# Shaping a minibinder for ferredoxin:thioredoxin reductase

The surface this binder covers on bacterial ferredoxin:thioredoxin reductase is the face of a helix and the loops beside it. Glutamates cluster at one end of the helix, small side chains line its middle, and a neighboring loop presents a proline, a cysteine and a phenylalanine.

The target sequence: MPSEKSLELIRKYVDKYLGKTGTFTHPEPEVTEAVVQGLAAHVDTLGKPLCPCRFYPDKQEEITRRTWICPCDDMQQYKYCHCMLFVSEGGLPITEYLPEDHDGRQSYGDVADPSPDKAPRCKRGK

The starting binder, 66 residues long: NIKFYSMFEIPVEIKGRPEAFMVFITENDIAIVISSHPRIPKKVIEEMRKRGYEPVNSKNKFKKIQ

In silico complex, binder last:
């Protein structure tokens, strides 16, 4: 189980980032809590909040890059959250800025950014 | 806040790619599955059933069968 220190850090980060981005948490709060717990567990074991929703052949090697360190590159570039931690008001991940052939568009359709004037200010992907 | 008793990963292969589903067991006989995939694969459902859990009307939740 994650430490109380890491849980507190992740909860504070999530609250701040929701406000910064104008995104919402999952409509089922147990899902949000599970993602928070997964991020906190990775802070405890790896020293960084590696995304809990992906497979990594070597987590220690993965954290040498920032690709999947929350908020991950896809979240910063496309406002798209793989874990459904930072989602639209309707509870689906924002897909508006994803490239047309991205799996997220096929999975969720076109999901508009509820706060396009808030960070990150994204452009439609190539 | 919901208290979680355990967490583990279920590795699967989807279209030739390794994927993982992280599972959290809660105090209320509910298991939460998180993943970047919109659907829970049959293999994950089977693994959850071996542990006594059935899917409910939510992508991410399983309920203990008693």
């Amino acid at each position: 189980m994650p430490s109380e220190k890491s849980l507190e850090l992740i909860r504070k980060y999530v609250d701040k980032y929701l406000g910064k981005t104008g995104t919402f948490t999952h409509p089922e709060p147990e899902v949000t809590e599970a993602v928070v717990q997964g991020l906190a567990a990775h802070v405890d074991t790896l020293g960084k909040p590696l995304c809990p929703c992906r497979f990594y052949p070597d987590k220690q090697e993965e954290i040498t890059r920032r690709t999947w360190i929350c908020p991950c590159d896809d979240m910063q570039q496309y406002k798209y959250c793989h874990c459904m931690l930072f989602v639209s008001e309707g509870g689906l991940p924002i897909t508006e800025y994803l490239p047309e052939d991205h799996d997220g568009r096929q999975s969720y359709g076109d999901v508009a950014d509820p706060s396009p004037d808030k960070a990150p200010r994204c452009k439609r992907g190539k | 806040n919901i208290k979680f008793y355990s967490m583990f990963e279920i590795p699967v292969e989807i279209k030739g790619r390794p994927e993982a589903f992280m599972v959290f067991i809660t105090e209320n006989d509910i298991a939460i599955v998180i993943s970047s995939h919109p659907r829970i694969p049959k293999k994950v459902i089977e693994e959850m059933r071996k542990r006594g859990y059935e899917p409910v009307n939510s992508k991410n939740k399983f309920k203990k069968i008693q």

At the outset, binder residues F4, F24, I32 and I34 gather around target A34, while binder K61 pairs with target E28 and E30. Each variant is compared with the baseline, the best design so far. All structures and effects here come from comparing computed predictions, and none is measured.

## 1. K59V

What happens to binding in the K59V variant? It likely stays put. This binder loop lysine only grazes target M84 and Y108, and valine finds no lasting partner, so there seems to be little to lose. The starting design remains the baseline.

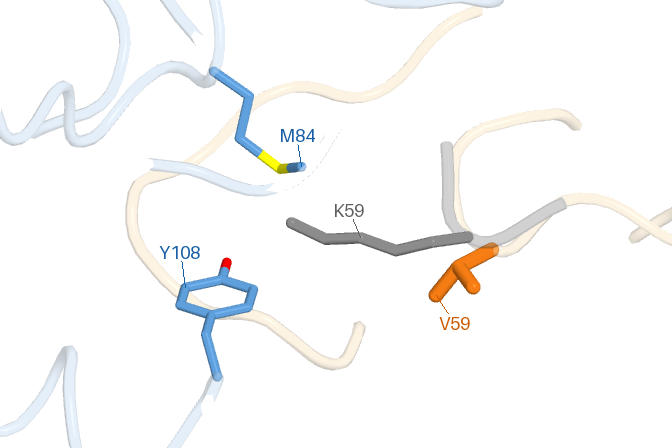
K59V near target M84 and Y108, with the old side chain gray, the new one orange and target residues blue. Only one of the repeated predictions is pictured each time, with dashes for its possible hydrogen bonds; some don't hold up in repeat predictions, and the text doesn't count them.

## 2. S6G, K59R and N60H

Does the variant with S6G, K59R and N60H bind less well than the baseline? No, it is predicted to bind far better. In a binder loop, H60 keeps the asparagine's contact with target V31 and adds a hydrogen bond to target E28. Binder R59 brushes target Y108, and G6, in the first strand, gains a faint contact with target M1.

A ring that can both pack and hydrogen-bond plausibly suits this acidic edge, but the credit cannot be divided. All three mutations carry forward.

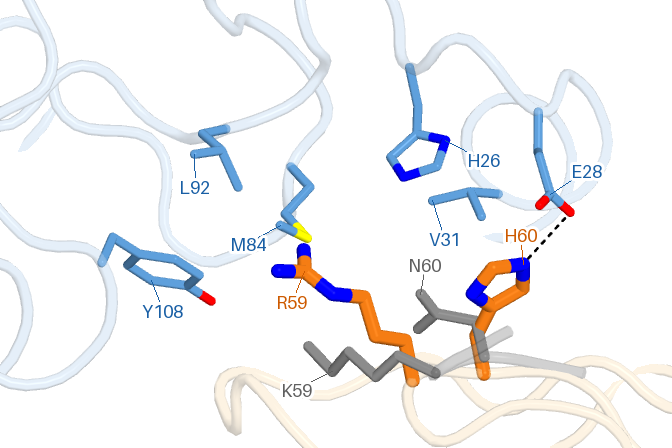
N60H and K59R with target E28, V31, M84 and Y108.

## 3. F4M

Is F4M neutral as far as binding goes? Yes, roughly neutral in the prediction. At this loop position, methionine lies against target E33, A34 and Q37 just as phenylalanine does, suggesting that a flexible hydrophobic chain can stand in for the ring. The baseline keeps F4.

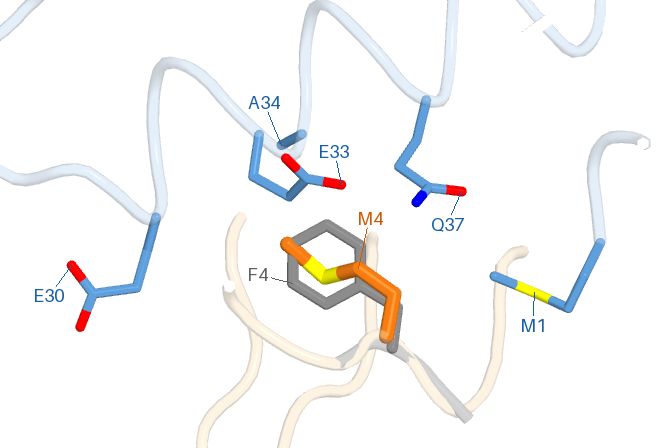
F4M beside target E33, A34 and Q37.

## 4. F4Y and P18K

What do F4Y and P18K together do to binding? It likely goes down. Tyrosine keeps the phenylalanine's contacts and adds a hydrogen bond to the backbone of target A34. In the binder's second strand, however, proline's close fit against target F55 gives way to a glancing touch from lysine. Either mutation could be responsible.

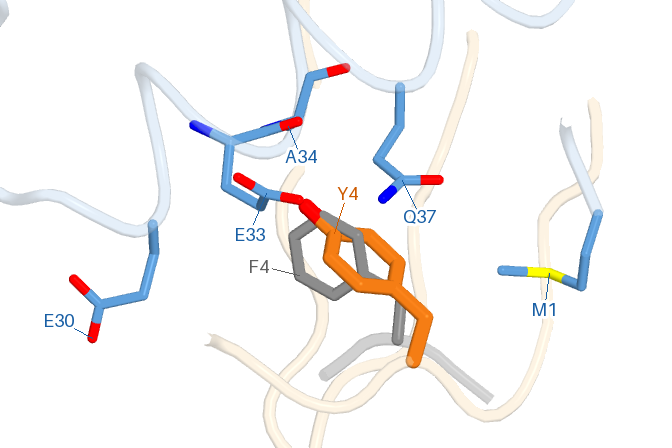
F4Y beside target E33, A34 and Q37.

## 5. N1H

Does the N1H variant bind less well than the baseline? No, it is expected to bind better, and H1 is carried forward. Neither residue at the binder's tip holds steadily to the target, so direct contacts do not explain the gain.

Small shifts elsewhere may contribute. Binder M7 reaches target P2, binder I32 meets target V31, and binder S36 adds a hydrogen bond to the backbone of target C53, although binder H60 loses its bond to target E28.

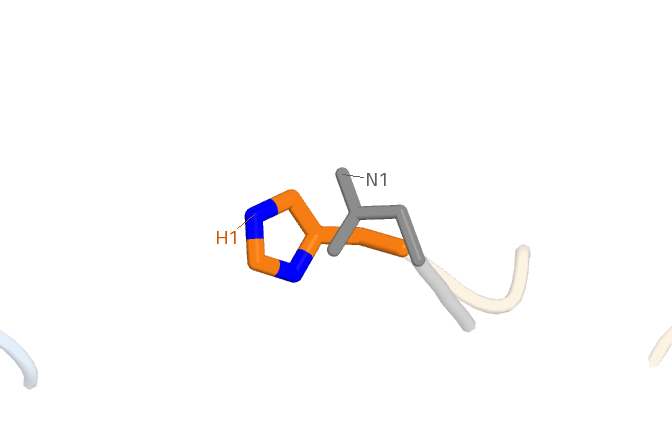
N1H, with no target residue near enough to be drawn.

## 6. E9M, E19R and K61R

Is the combination of E9M, E19R and K61R neutral? No, it is predicted to be very detrimental. In the baseline, binder strand residues E9 and E19 lightly touch target K59 and F55, respectively, and binder K61 forms salt bridges with target E28 and E30. The variant cannot be placed reliably on the target. Losing acidic groups or reshaping the salt bridges might be the cause.

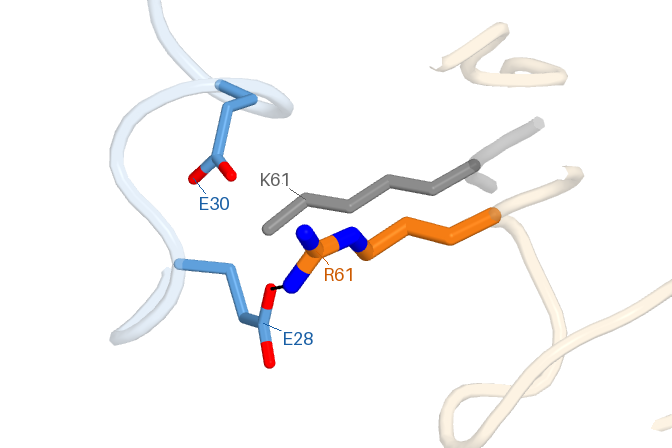
K61R with target E28 and E30.

## 7. I2P

What happens to binding with I2P? It likely drops. The loop isoleucine rests on target E30, and proline reaches target E33 as well, while binder H1 gains a hydrogen bond to target R11. Yet binder M7 leaves target P2, and binder S36 loses a hydrogen bond to target C53. Proline's constrained backbone may alter how the whole binder sits.

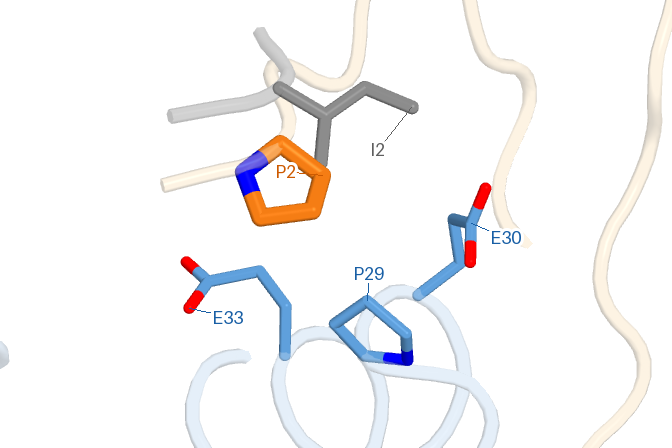
I2P near target P29, E30 and E33.

## 8. F4Y, R17H and S35N

Does the variant carrying F4Y, R17H and S35N bind less well? Yes, far less well, by prediction. Tyrosine keeps the old packing and hydrogen-bonds to the backbone of target E30 and A34. Strand residue 17 loses its faint contact with target D103, while loop residue 35 still skims target C53 and H82.

The binder's M7 and S36 suffer the same losses as with I2P. No mutation is isolated, but again tyrosine's extra hydrogen bonding comes without an overall gain.

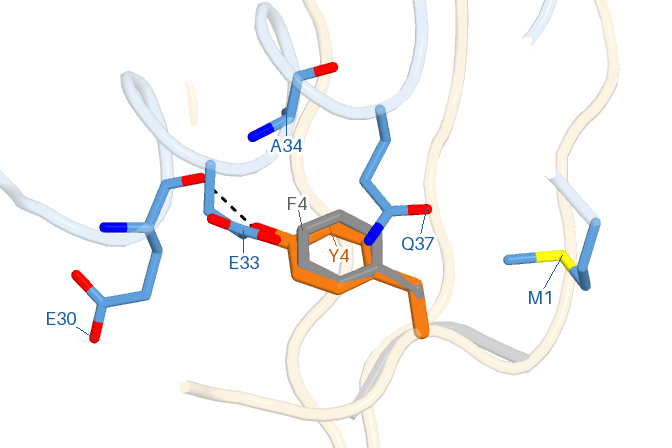
F4Y with target E30, E33, A34 and Q37.

## 9. M22Q, F24Y and I32N

Are M22Q, F24Y and I32N neutral together? No, the computed effect is severely harmful, with no trustworthy bound arrangement. In the baseline's strands, F24 covers target A34, Q37 and G38, I32 covers target E30, V31 and A34, and M22 grazes target P52. Each mutation adds polarity, and burying polar groups against this largely nonpolar patch is probably costly.

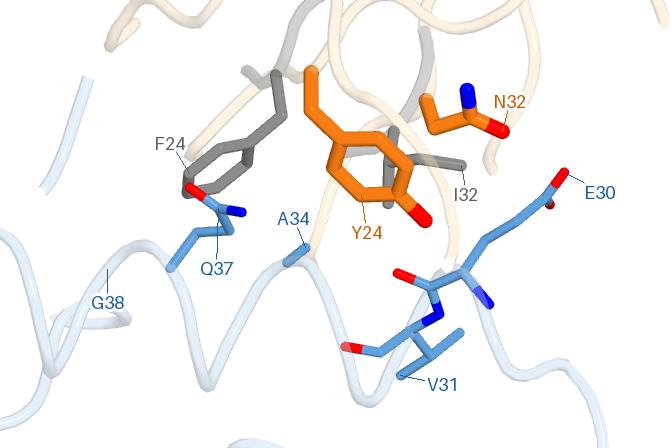
F24Y and I32N with target E30, V31, A34, Q37 and G38.

## 10. F4H, I32Y and S58Y

Where does binding go with F4H, I32Y and S58Y? It likely falls a long way. Binder F4 and I32 ordinarily lie on the target helix, and loop residue S58 hydrogen-bonds to target E28. The variant's placement is too uncertain to read new contacts, though crowding by the tyrosines or histidine's polarity could be to blame.

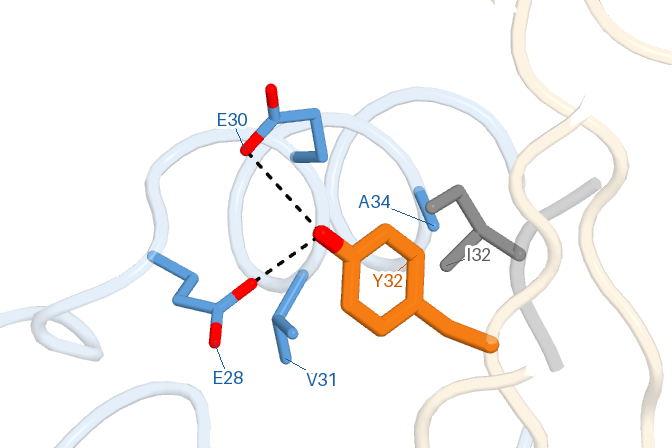
I32Y near target E28, E30, V31 and A34.

## 11. Y5I, P38L and S58A

Does the Y5I, P38L and S58A variant bind less well than the baseline? Yes, its modelled binding is weaker. Alanine lacks the hydroxyl that bonds to target E28, and loop residue 38 keeps target Y108 but loses target S107. Strand residue 5 grazes target M1 either way.

Binder S36 also trades a backbone hydrogen bond with target C53 for one with target Y108, and binder H60 regains target E28. The gains apparently do not cover the losses.

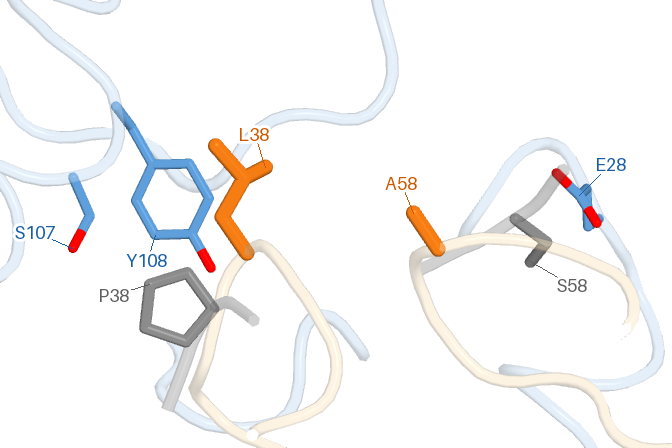
P38L and S58A with target E28, S107 and Y108.

## 12. F24L

Is F24L a neutral change for binding? No, it is predicted to be strongly detrimental. Leucine keeps target A34 and Q37 but falls short of G38, where the lack of a side chain leaves room for a broad ring. Binder M22 settles onto target G38 and P52, while binder S36 loses its hydrogen bonding to target C53. In this setting, the smaller side chain seems to cause an unfavorable repacking.

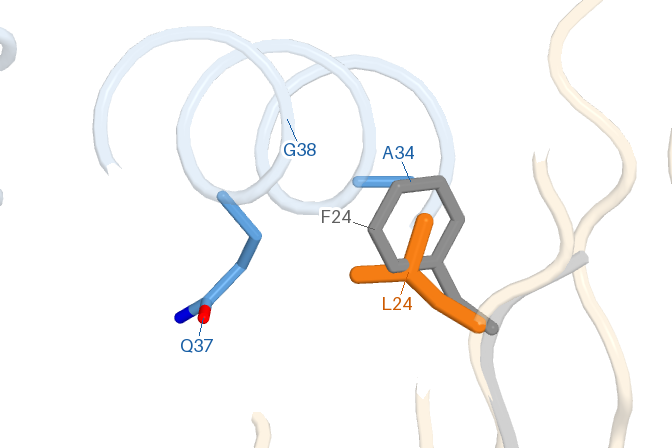
F24L facing target A34, Q37 and G38.

## 13. F24P, S35T and K61R

What becomes of binding with F24P, S35T and K61R? It likely drops sharply, and no dependable complex emerges. Proline removes the ring that covers the target helix and may distort the binder's second strand. Still, the variant also alters the lysine paired with target E28 and E30 and the serine near target C53 and H82, so the cause stays open.

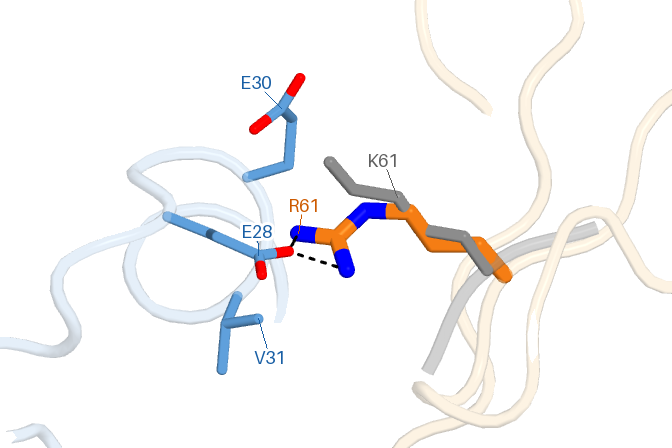
K61R beside target E28, E30 and V31.

## 14. Y5M, M22Q and R59I

Does the variant with Y5M, M22Q and R59I bind less well? Yes, weaker binding is expected. Binder positions 5 and 22 keep their light contacts with target M1 and P52, respectively, while isoleucine loses arginine's brush with target L92 and Y108. Binder M7 also comes away from target P2 and A41, so the cost may be partly indirect.

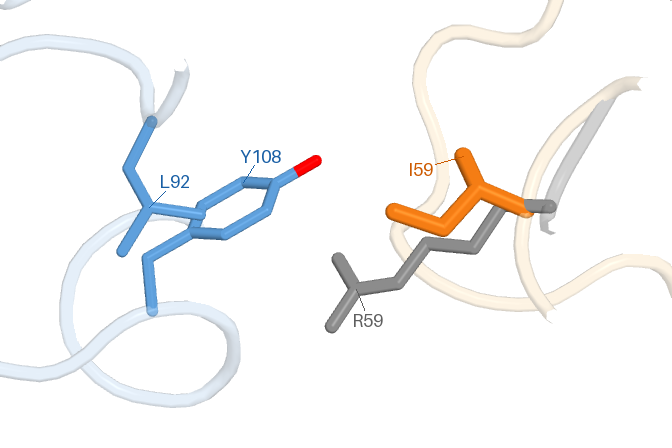
R59I near target L92 and Y108.

## 15. I2P and P18K

Is pairing I2P with P18K neutral? No, it is computed to be detrimental. Binder position 2 spreads from target E30 onto P29 and E33, and this time lysine preserves the packing against target F55. However, binder M7, F24 and I32 lose target P2, G38 and V31, respectively. Since I2P is unfavorable alone, this tells us little about P18K.

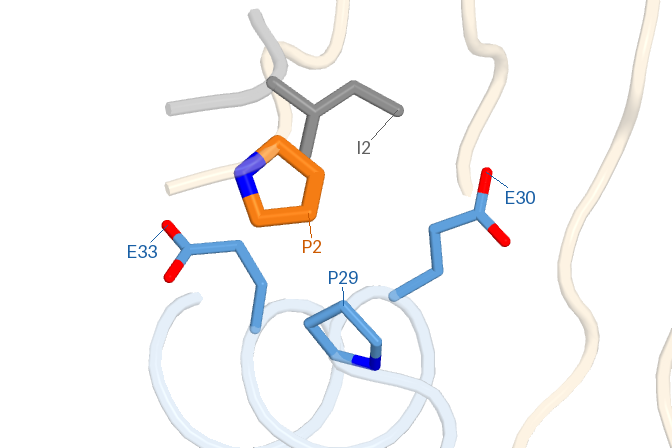
I2P with target P29, E30 and E33.

## 16. P11I and F24L

What happens to binding when P11I accompanies F24L? It likely goes up a great deal, and both mutations enter the baseline. In the binder's first strand, P11 has no stable partner, whereas isoleucine lies against target F55, a good match for a branched hydrocarbon. Leucine behaves as before: it gives up target G38, binder M22 fills in, and the hydrogen bonds to target C53 disappear.

Because F24L alone fares so poorly on the same baseline, P11I accounts for the reversal, perhaps by anchoring the repacked interface. Whether it would also help alongside F24 is untested.

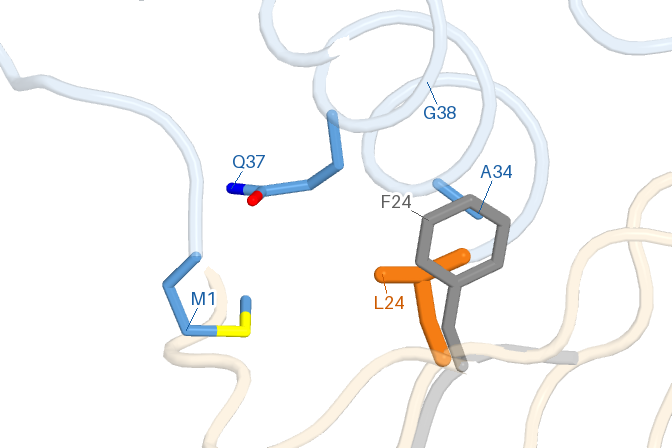
F24L with target M1, A34, Q37 and G38.

## 17. I34Y

Does the I34Y variant bind less well than this baseline? Yes, it is predicted to bind far less well. The binder's loop isoleucine nestles among target A34, V35, P52 and C53. Tyrosine loses target P52, reaches target V31 and C83, and hydrogen-bonds to the backbone of target C83 and M84.

Meanwhile, binder H1, I2 and F4 lose target R11, E33 and A34, respectively. The ring is probably too large to fit without displacing other parts of the binder.

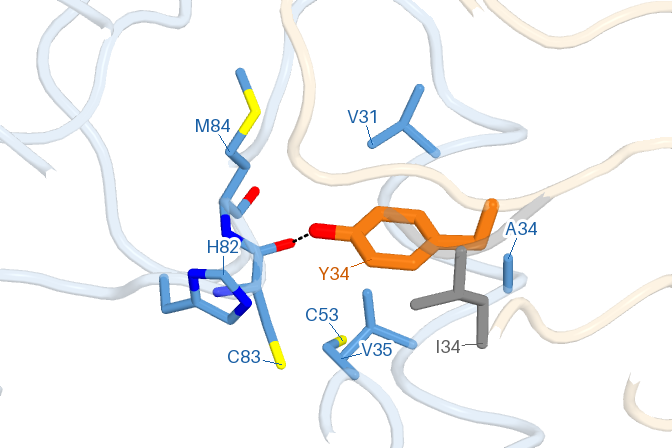
I34Y among target V31, A34, V35, C53, C83 and M84.

## 18. E19P and L24M

Are E19P and L24M neutral for binding? No, the modelled loss is large. Methionine meets target A34 and Q37 as leucine does, and position 19 still skims target F55, so these contacts do not explain it. Proline may disturb the second strand, which could account for binder M7 losing target P2 and Q37, but neither mutation is tested alone.

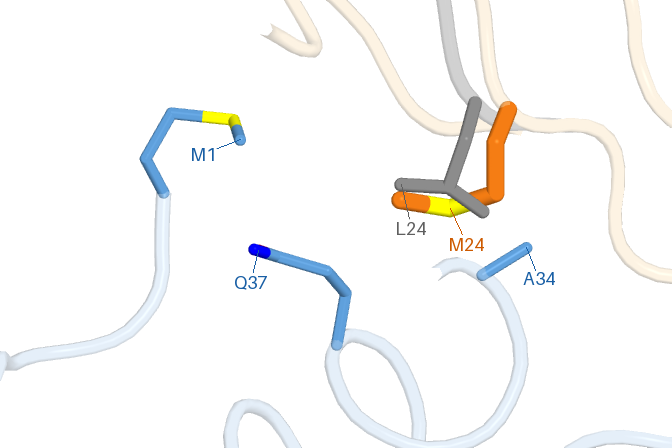
L24M near target M1, A34 and Q37.

## 19. M7Q and A20R

How does binding respond to M7Q and A20R? It likely falls steeply, and the binder's position becomes uncertain. In the baseline's strands, M7 lies against target P2, Q37 and A41, and A20 sits against target F55. Glutamine makes a hydrophobic contact polar, and arginine puts bulk and charge where a methyl group fits. Either could be disruptive.

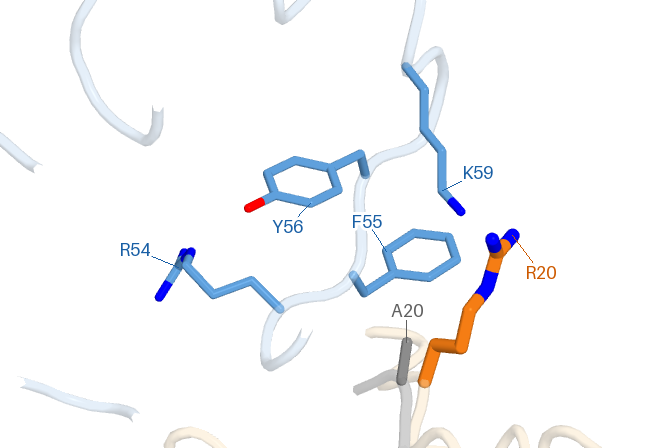
A20R with target R54, F55, Y56 and K59.

## What does this target want from a binder?

The best design overall is variant 16, which carries N1H, S6G, P11I, F24L, K59R and N60H. Its interface is modelled with confidence, and it is predicted to bind far better than the start.

Its sequence: HIKFYGMFEIIVEIKGRPEAFMVLITENDIAIVISSHPRIPKKVIEEMRKRGYEPVNSRHKFKKIQ

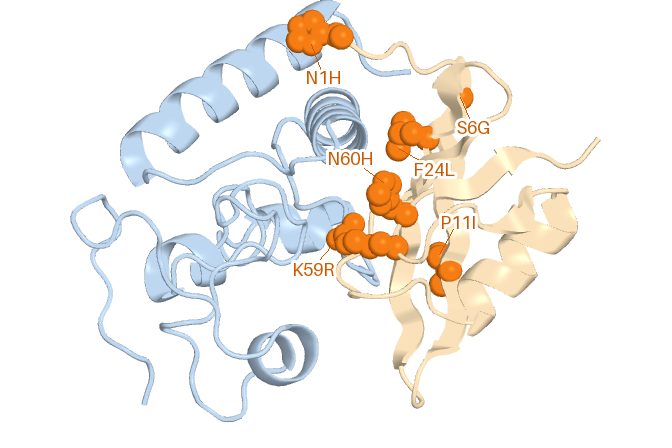
The whole final complex, with the target pale blue, the binder pale orange and side chains that differ from the start as orange spheres.

The predictions favor hydrophobic cover for the helix around target A34, supplied by binder F4, M7, M22, L24, I32 and I34. Position 4 accepts methionine as well as phenylalanine, position 34 prefers isoleucine to tyrosine, and leucine at 24 is favored only together with I11. That isoleucine joins the binder's compact P18 and A20 in a second nonpolar patch around target F55.

At the acidic end of the helix, the favored design offers hydrogen-bond donors and positive charge, with binder H60 and K61 engaging target E30. Binder S36 and P38 provide small side chains beside target H82, S107 and Y108.

The predictions argue against proline at binder position 2. Less certainly, since these mutations come in groups, they also disfavor new prolines in strands and polar or bulky replacements in the nonpolar patches. Above all, they discourage gaining a hydrogen bond at the expense of the surrounding packing.